# Minibinder mutants against L-2,4-diaminobutyric acid acetyltransferase

The target was L-2,4-diaminobutyric acid acetyltransferase from Amycolatopsis.

Target sequence: MSITTHGPEPRALPGIRLRRPTIADAVAIHQLVVRSPPLDVNSVYAYLLWCRDFAATSVVAVRGNRLAGFVTGYRPPRDPATYFAWQSAVDPALTRPGLAFAMMTEVADRARRTGARFFETTVNPGNRAVVMLVRKLARHYGGAPEVSTLFESADLGGDHEPEVRYRFPLPAPGIEIDGTG

Starting binder: MVDMEIRVSGTSRAVLAIMNALFDILDPIVDVLRERGDEDASYDMDLEGPETSDEDALISAIARVRISREKADELEAMTRSLGRRYGADVTITR

Predicted structure:
């Protein structure tokens, strides 16, 4: 048994709790997506299914009973060694510095504890803040992202920026995360 | 080995462009230094200011860097050049 890990990275933020979503979160997630262009808006039904079926690989950040942020993600059946982060957002009115990073490390750490060895996500190239976040995540886990176009604009119907894949390795559980810096 | 702090301030567009360029510059520097035995070579980066999609909003970012002295001299020159190219304020402390 080890006493809590007080690592060099910030984690739980005052007044904000990270937990798995439940179906009760689906409407709030949908509403946050609507308020977070340029995220693709899916039906409330899609978020209900996500909260039911992919809770273990997803996270919500709550401040009291209000949704401050979320990450939806999963282990692709064709490549279960990979964790794929699908959508994420923070509510600017409720967020605190480091919340996005805290949510991403939460799902990445759960994934690596259950056998994932890669983290993967897609980013629209114009979203430079998310590019920086993903690069910071990759460095946190000791690597750098491999970058490639996953879906071209044409694959997405022609009115959508391309989806650029960022992929980096995740160390096995119990391997030291680089804390210098 | 020296510790170096780079602060970049300006529009979100400019700051994020510079910070992403610094990842491209720093990754190979740190990797080469670590491969030759300087295992404490490292860097980390943070944004300071509100999360926003407004590219004209004023923000700051910071990079904290530990690399060899000669690479720090090169990095400083490159970073000041990036500041001029993108129109952002660059402050460097050692």
């Amino acid at each position: 048994m080890s006493i809590t890990t007080h690592g060099p990275e910030p984690r739980a933020l005052p007044g904000i709790r990270l937990r798995r979503p439940t179906i009760a979160d689906a409407v709030a997630i949908h509403q946050l997506v609507v308020r977070s262009p340029p995220l693709d808006v899916n039906s409330v039904y899609a978020y209900l299914l996500w909260c039911r079926d992919f809770a273990a690989t997803s996270v919500v950040a709550v401040r009291g009973n209000r949704l401050a942020g979320f990450v939806t993600g999963y282990r692709p059946p064709r490549d279960p060694a990979t964790y794929f982060a699908w959508q994420s957002a923070v509510d600017p009115a409720l967020t605190r510095p480091g919340l996005a990073f805290a949510m991403m490390t939460e799902v990445a750490d759960r994934a690596r504890r259950t056998g994932a060895r890669f983290f993967e996500t897609t980013v629209n190239p114009g979203n430079r803040a998310v590019v920086m976040l993903v690069r910071k995540l990759a460095r946190h886990y000791g690597g750098a992202p491999e970058v490639s176009t996953l879906f071209e604009s044409a694959d997405l119907g022609g009115d959508h920026e391309p989806e650029v894949r960022y992929r980096f390795p995740l160390p096995a559980p119990g391997i030291e995360i680089d804390g210098t810096g | 080995m020296v510790d170096m702090e780079i602060r970049v301030s300006g529009t979100s567009r400019a700051v994020l462009a510079i910070m992403n360029a610094l990842f491209d510059i720093l990754d190979p520097i740190v990797d080469v230094l670590r491969e030759r035995g300087d295992e404490d070579a490292s860097y980390d980066m943070d944004l300071e200011g509100p999360e926003t999609s407004d590219e004209d909003a004023l923000i700051s970012a910071i990079a904290r860097v530990r690399i060899s002295r000669e690479k720090a001299d090169e990095l400083e020159a490159m970073t000041r050049s990036l500041g001029r190219r993108y129109g952002a304020d660059v402050t460097i402390t050692r």

All structures described here, and all gains and losses in binding, were computed rather than measured.

## Helix 1 and strand 2

The first mutant, L16E/D24L/L47P, scored far below the starting binder, which served as the template. In the template, helix residue L16 lay against target R128 and A129, D24 formed a salt bridge with target R135, and strand residue L47 rested on target M132. The mutant could not be placed reliably. Lost nonpolar contact, a lost charge pair or a proline in the strand could each have been responsible.

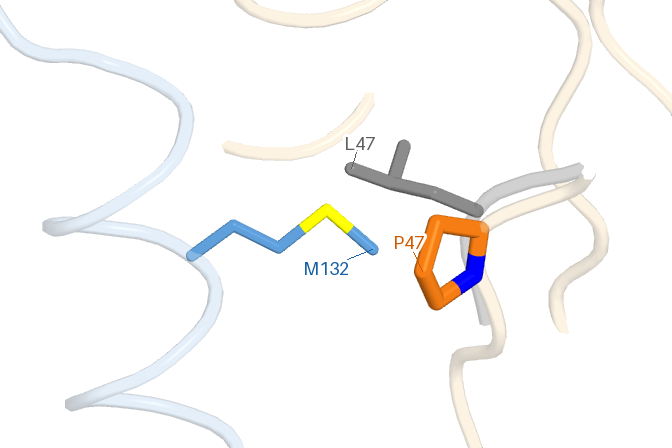
L47P overlaid on the template's pose, with the old side chain in gray, the new one in orange and target M132 in blue. Throughout, dashed lines are the polar contacts of just the one model drawn; only those that persist from model to model count as bonds in the text.

S42D/E51K also sharply reduced predicted binding. Binder S42 had grazed target T180, and loop residue E51 had leaned on target V90. Both replacements altered charge, but with no dependable model of the complex, the cause remained unclear.

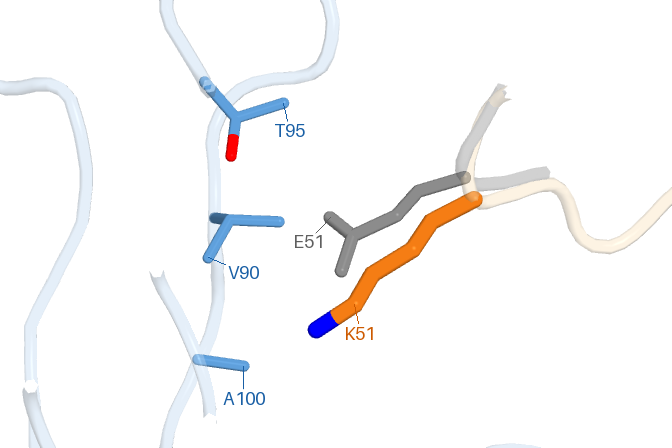
E51K overlaid on the template's pose, near target V90, T95 and A100.

With S42A/D44L, predicted binding was reduced. Binder D44 had paired with target K136, a salt bridge that leucine cannot make. That loss seemed a likelier cause than trimming the marginal S42, although the mutant's placement was uncertain and neither replacement was tested alone.

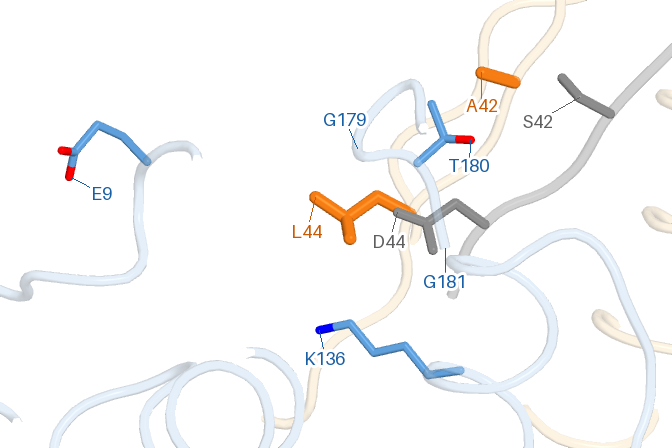
D44L and S42A with target E9, K136, G179, T180 and G181.

L16R/F23Y/L26I scored below the template. Binder F23 had sat against target M132, R135 and K136, while L26 had no lasting contact. No clear binding arrangement emerged for the mutant. Arginine at 16 may have been repelled by target R128, or the added hydroxyl at 23 may have fitted poorly.

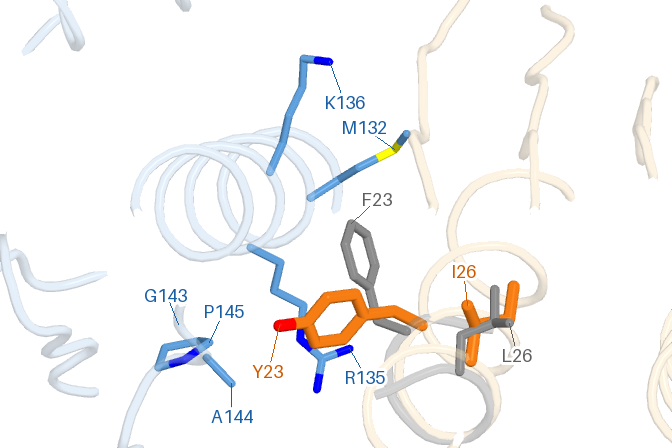
F23Y and L26I overlaid on the template's pose, with target residues including M132, R135 and K136.

M45P/E51H improved predicted binding and became the template. Binder P45 kept the backbone hydrogen bond that M45 had made to target K136, presumably through its carbonyl, and added contact with target M132. In the loop, position 51 shed its negative charge and moved from target V90 to T95. Either replacement could have supplied the gain.

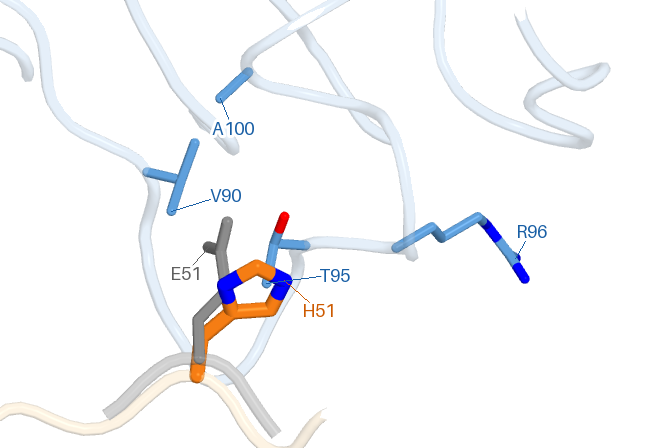
E51H among target V90, T95, R96 and A100.

D46M/R64D fell far below this new template. Binder D46 had formed salt bridges with target R11 and K136, whereas R64, on strand 3, had no persistent partner on the target. The mutant's position was unresolved. Removing the carboxylate at 46 was a plausible cause, though the charge reversal at 64 might have disturbed the binder itself.

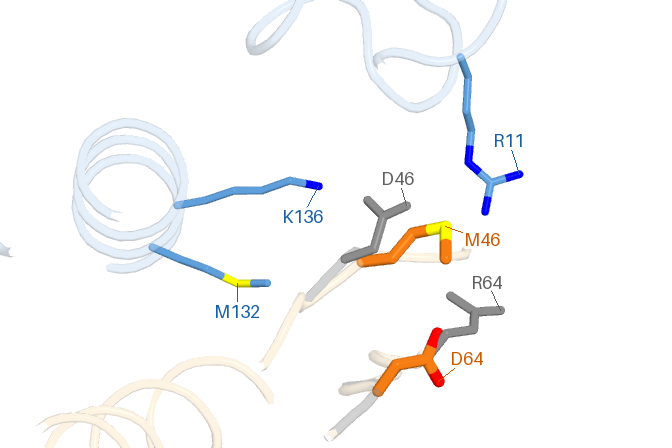
D46M and R64D overlaid on the template's pose, with target R11, M132 and K136.

## Along the target helix from R128 to R139

A17D/S53Q scored above the template and was carried forward. Where binder A17 had only brushed target R128, D17 lay against it and formed a salt bridge, and the unchanged E55 gained a bridge to the same arginine. Q53 made faint contact with target P37 and P38, where S53 had made no consistent contact. The contacts pointed to charge pairing at R128 as the benefit, without isolating it.

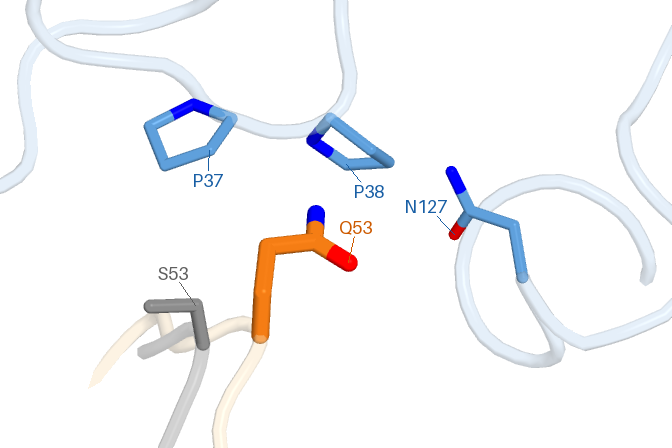
S53Q near target P37, P38 and N127.

For L16K/N20D, predicted binding dropped steeply. Binder L16 had covered target R128 and A129, while N20 had hydrogen-bonded to the backbone of target R128 and, through its own backbone, to R135. The mutant gave no trustworthy pose. Aspartate lacks the amide that donates a hydrogen bond to a backbone carbonyl, and lysine would have put positive charge beside R128, so both were suspects.

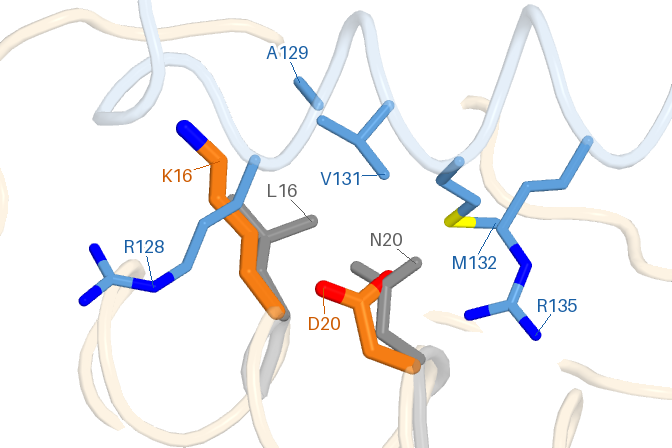
N20D and L16K overlaid on the template's pose, with target R128, A129, V131, M132 and R135.

V30A/L47H scored far below the template too. Binder V30 had made only glancing contact with target R139, and L47 had rested on target M132. The new complex was too uncertain to interpret. Both mutants that replaced L47 fared badly, suggesting that leucine suited either this nonpolar spot or the binder's own fold.

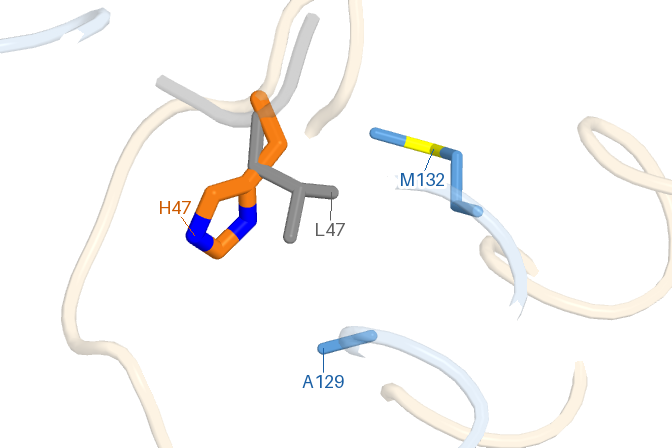
L47H beside target A129 and M132.

F23S/R34V greatly reduced predicted binding. Valine removed a positive charge that, in this template, lay unfavorably close to target R139. Serine, however, removed the ring that had spanned target M132, R135 and K136. The missing ring was the likelier problem, though no reliable pose was available to check this.

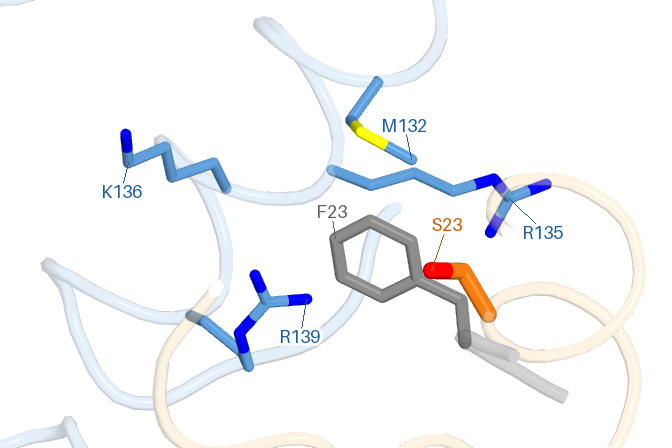
F23S with target M132, R135, K136 and R139.

Predicted binding was improved by L16Y/S42R/H51M, which became the template. Binder Y16 retained leucine's contacts with target R128 and A129 and extended to M132, which P45 ceased to touch. H51 had merely skimmed target P92, but M51 settled against A129, V130 and L133, a nonpolar patch suited to its flexible side chain. R42 lost serine's contact with target T180.

Elsewhere, binder P50 met target T95 and Q53 hydrogen-bonded to target N127, while binder R13 came near the similarly charged target R128. Broader nonpolar coverage at 16 and 51 probably outweighed the costs.

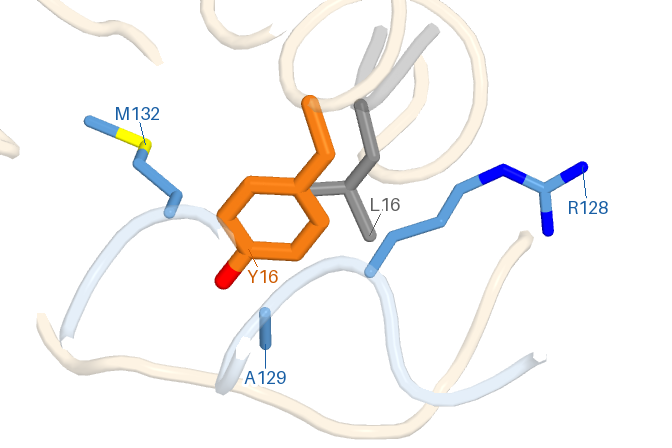
L16Y against target R128, A129 and M132.

F23W/R34K/G49F scored below the template. Binder W23 added target M132 and R139 to phenylalanine's contacts with R135 and K136. F49 reached target M132, L133 and K136, where glycine had only grazed P97. However, the binder shifted, and K34 did not keep arginine's salt bridge to target D178. Binder D27, P50 and Q53 also lost their links to target R135, T95 and N127, respectively. The larger rings may have gained their contacts by displacing the rest of the interface.

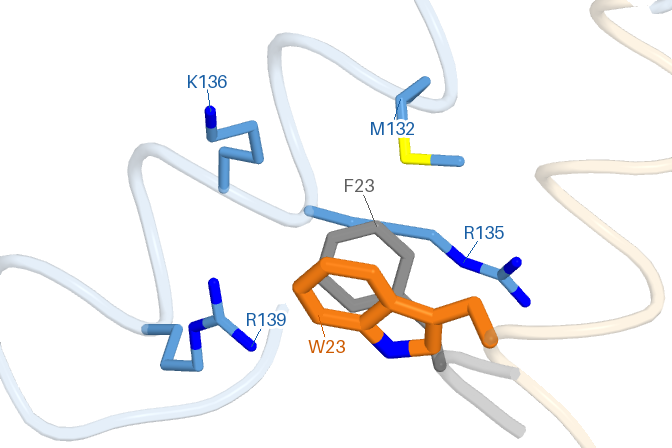
F23W with target M132, R135, K136 and R139.

N20R/M51L brought a large reduction in predicted binding. Binder N20 had nestled against target V131 and M132 and hydrogen-bonded to the backbone of R128 and M132, whereas R20 scarcely reached V131 and R135. L51 kept only target A129 from methionine's patch. The pose moved, bringing binder Y43 onto target R139 but parting F23 from target K136 and P50 from target T95. Arginine may have been too long for its site, and leucine too short or branched for the patch.

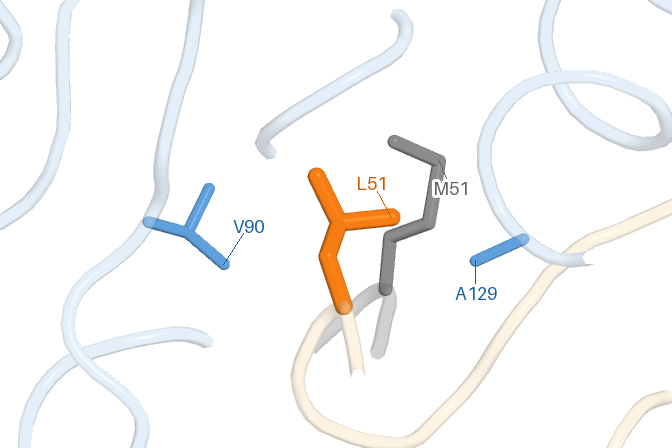
M51L near target V90 and A129, with the template binder overlaid on the mutant's pose.

## The interface rim and the face of helix 1

Y43F/G49T/D89T scored above the template and took its place. Local contacts did not explain the gain: binder positions 43 and 49 still only brushed target R139 and P97, respectively, and position 89 on strand 4 still had no stable contact. Elsewhere, binder D46 regained its salt bridge to target K136, while N20 lost its hydrogen bond to the target R128 backbone and P50 left target T95.

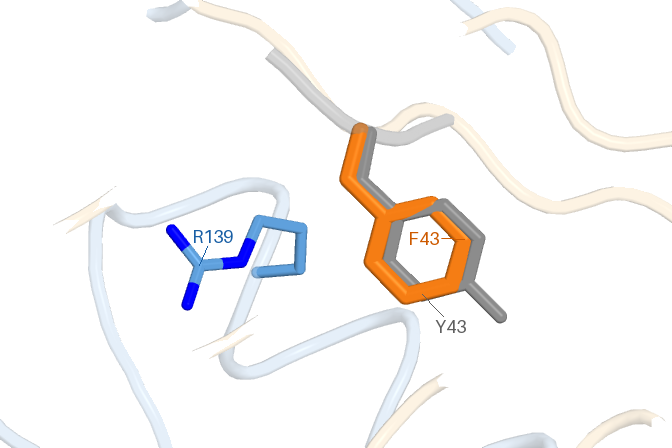
Y43F beside target R139.

D17L/F23Y reduced predicted binding. Binder L17 still touched target R128 but could not form aspartate's salt bridge. Y23 kept the ring's contacts with target R135 and K136 and added a hydrogen bond to the K136 backbone. Binder N20 recovered its bond to the target R128 backbone, and P45 no longer packed against target K136. The new hydrogen bonds apparently did not offset the lost charge pair, although tyrosine itself may have carried a cost.

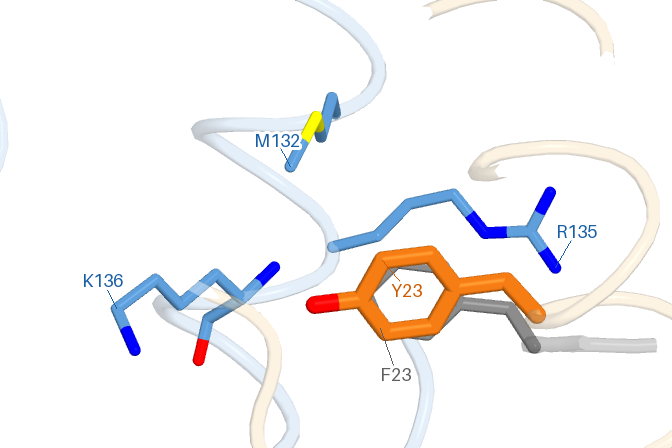
F23Y with target M132, R135 and K136.

With V32A/L33Y, predicted binding was improved, and both replacements were kept. Neither helix position had sustained contact with the target before or after. Binder P45 gained contact with target R139 and P50 with target R96, while L47 came away from target M132. The effect was presumably indirect, perhaps through packing within the binder.

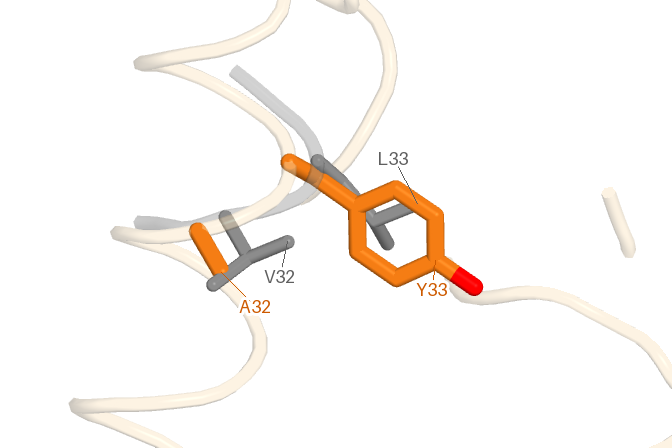
V32A and L33Y, with no target residue near enough to be drawn.

Y16R/R42S/M51E scored far below the template. Binder Y16 had covered target R128, A129 and M132, M51 had covered A129, V130 and L133, and R42 had by then settled against T180. The mutant could not be positioned with confidence. Placing charges on the largely nonpolar surfaces at 16 and 51 was the probable cause, particularly with arginine facing target R128.

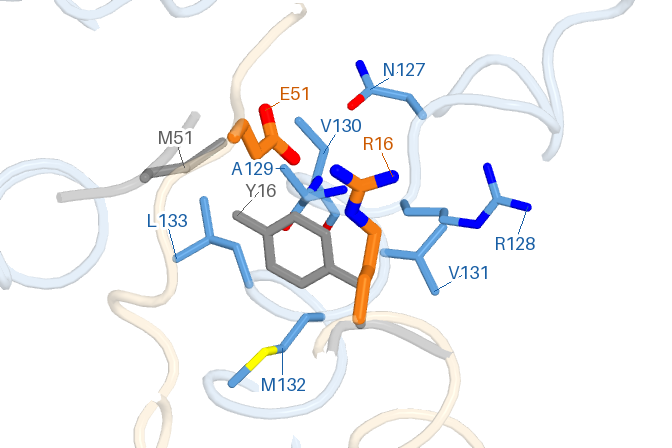
M51E and Y16R overlaid on the template's pose, with target residues N127 through L133.

## The whole interface

The best design was the template produced by V32A/L33Y. It carried L16Y/A17D/V32A/L33Y/S42R/Y43F/M45P/G49T/E51M/S53Q/D89T, scored far above the starting binder and had a confidently predicted interface.

Best design: MVDMEIRVSGTSRAVYDIMNALFDILDPIVDAYRERGDEDARFDPDLETPMTQDEDALISAIARVRISREKADELEAMTRSLGRRYGATVTITR

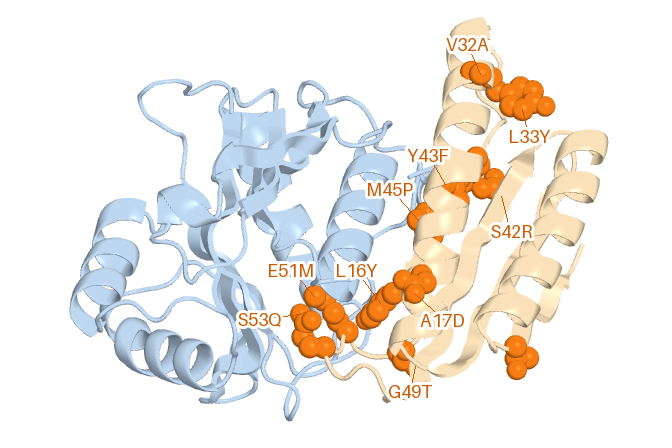
The final complex, with the target in pale blue, the binder in pale orange and side chains that differ from the start as orange spheres.

The predictions favored a binder that covered the nonpolar parts of the target helix with uncharged side chains. Tyrosine at binder position 16 lay over target R128, A129 and M132, methionine at 19 on M132, phenylalanine at 23 along R135 and K136, and methionine at 51 across A129, V130 and L133. Hydrogen bonds ran from binder Q53 to target N127, and from the backbones of binder N20, F43 and P45 to target R135, G181 and K136, respectively.

Around that patch, the predictions favored acidic partners for the target's basic residues: binder D17 and E55 for R128, D24 and D27 for R135, D27 and D31 for R139, and D46 for R11 and K136. Binder R34 supplied the opposite pairing with target D178.

Since replacements were always tested in groups, the changes to avoid were inferred from combinations. They were a charge at binder position 16, loss of the acids at 17, 24, 44 or 46, the tested substitutes for N20, F23 and L47, and a charged residue or leucine at 51. Extra bulk at 23 and 49 was also disfavored, as its added contact came with a shifted pose and broken polar interactions.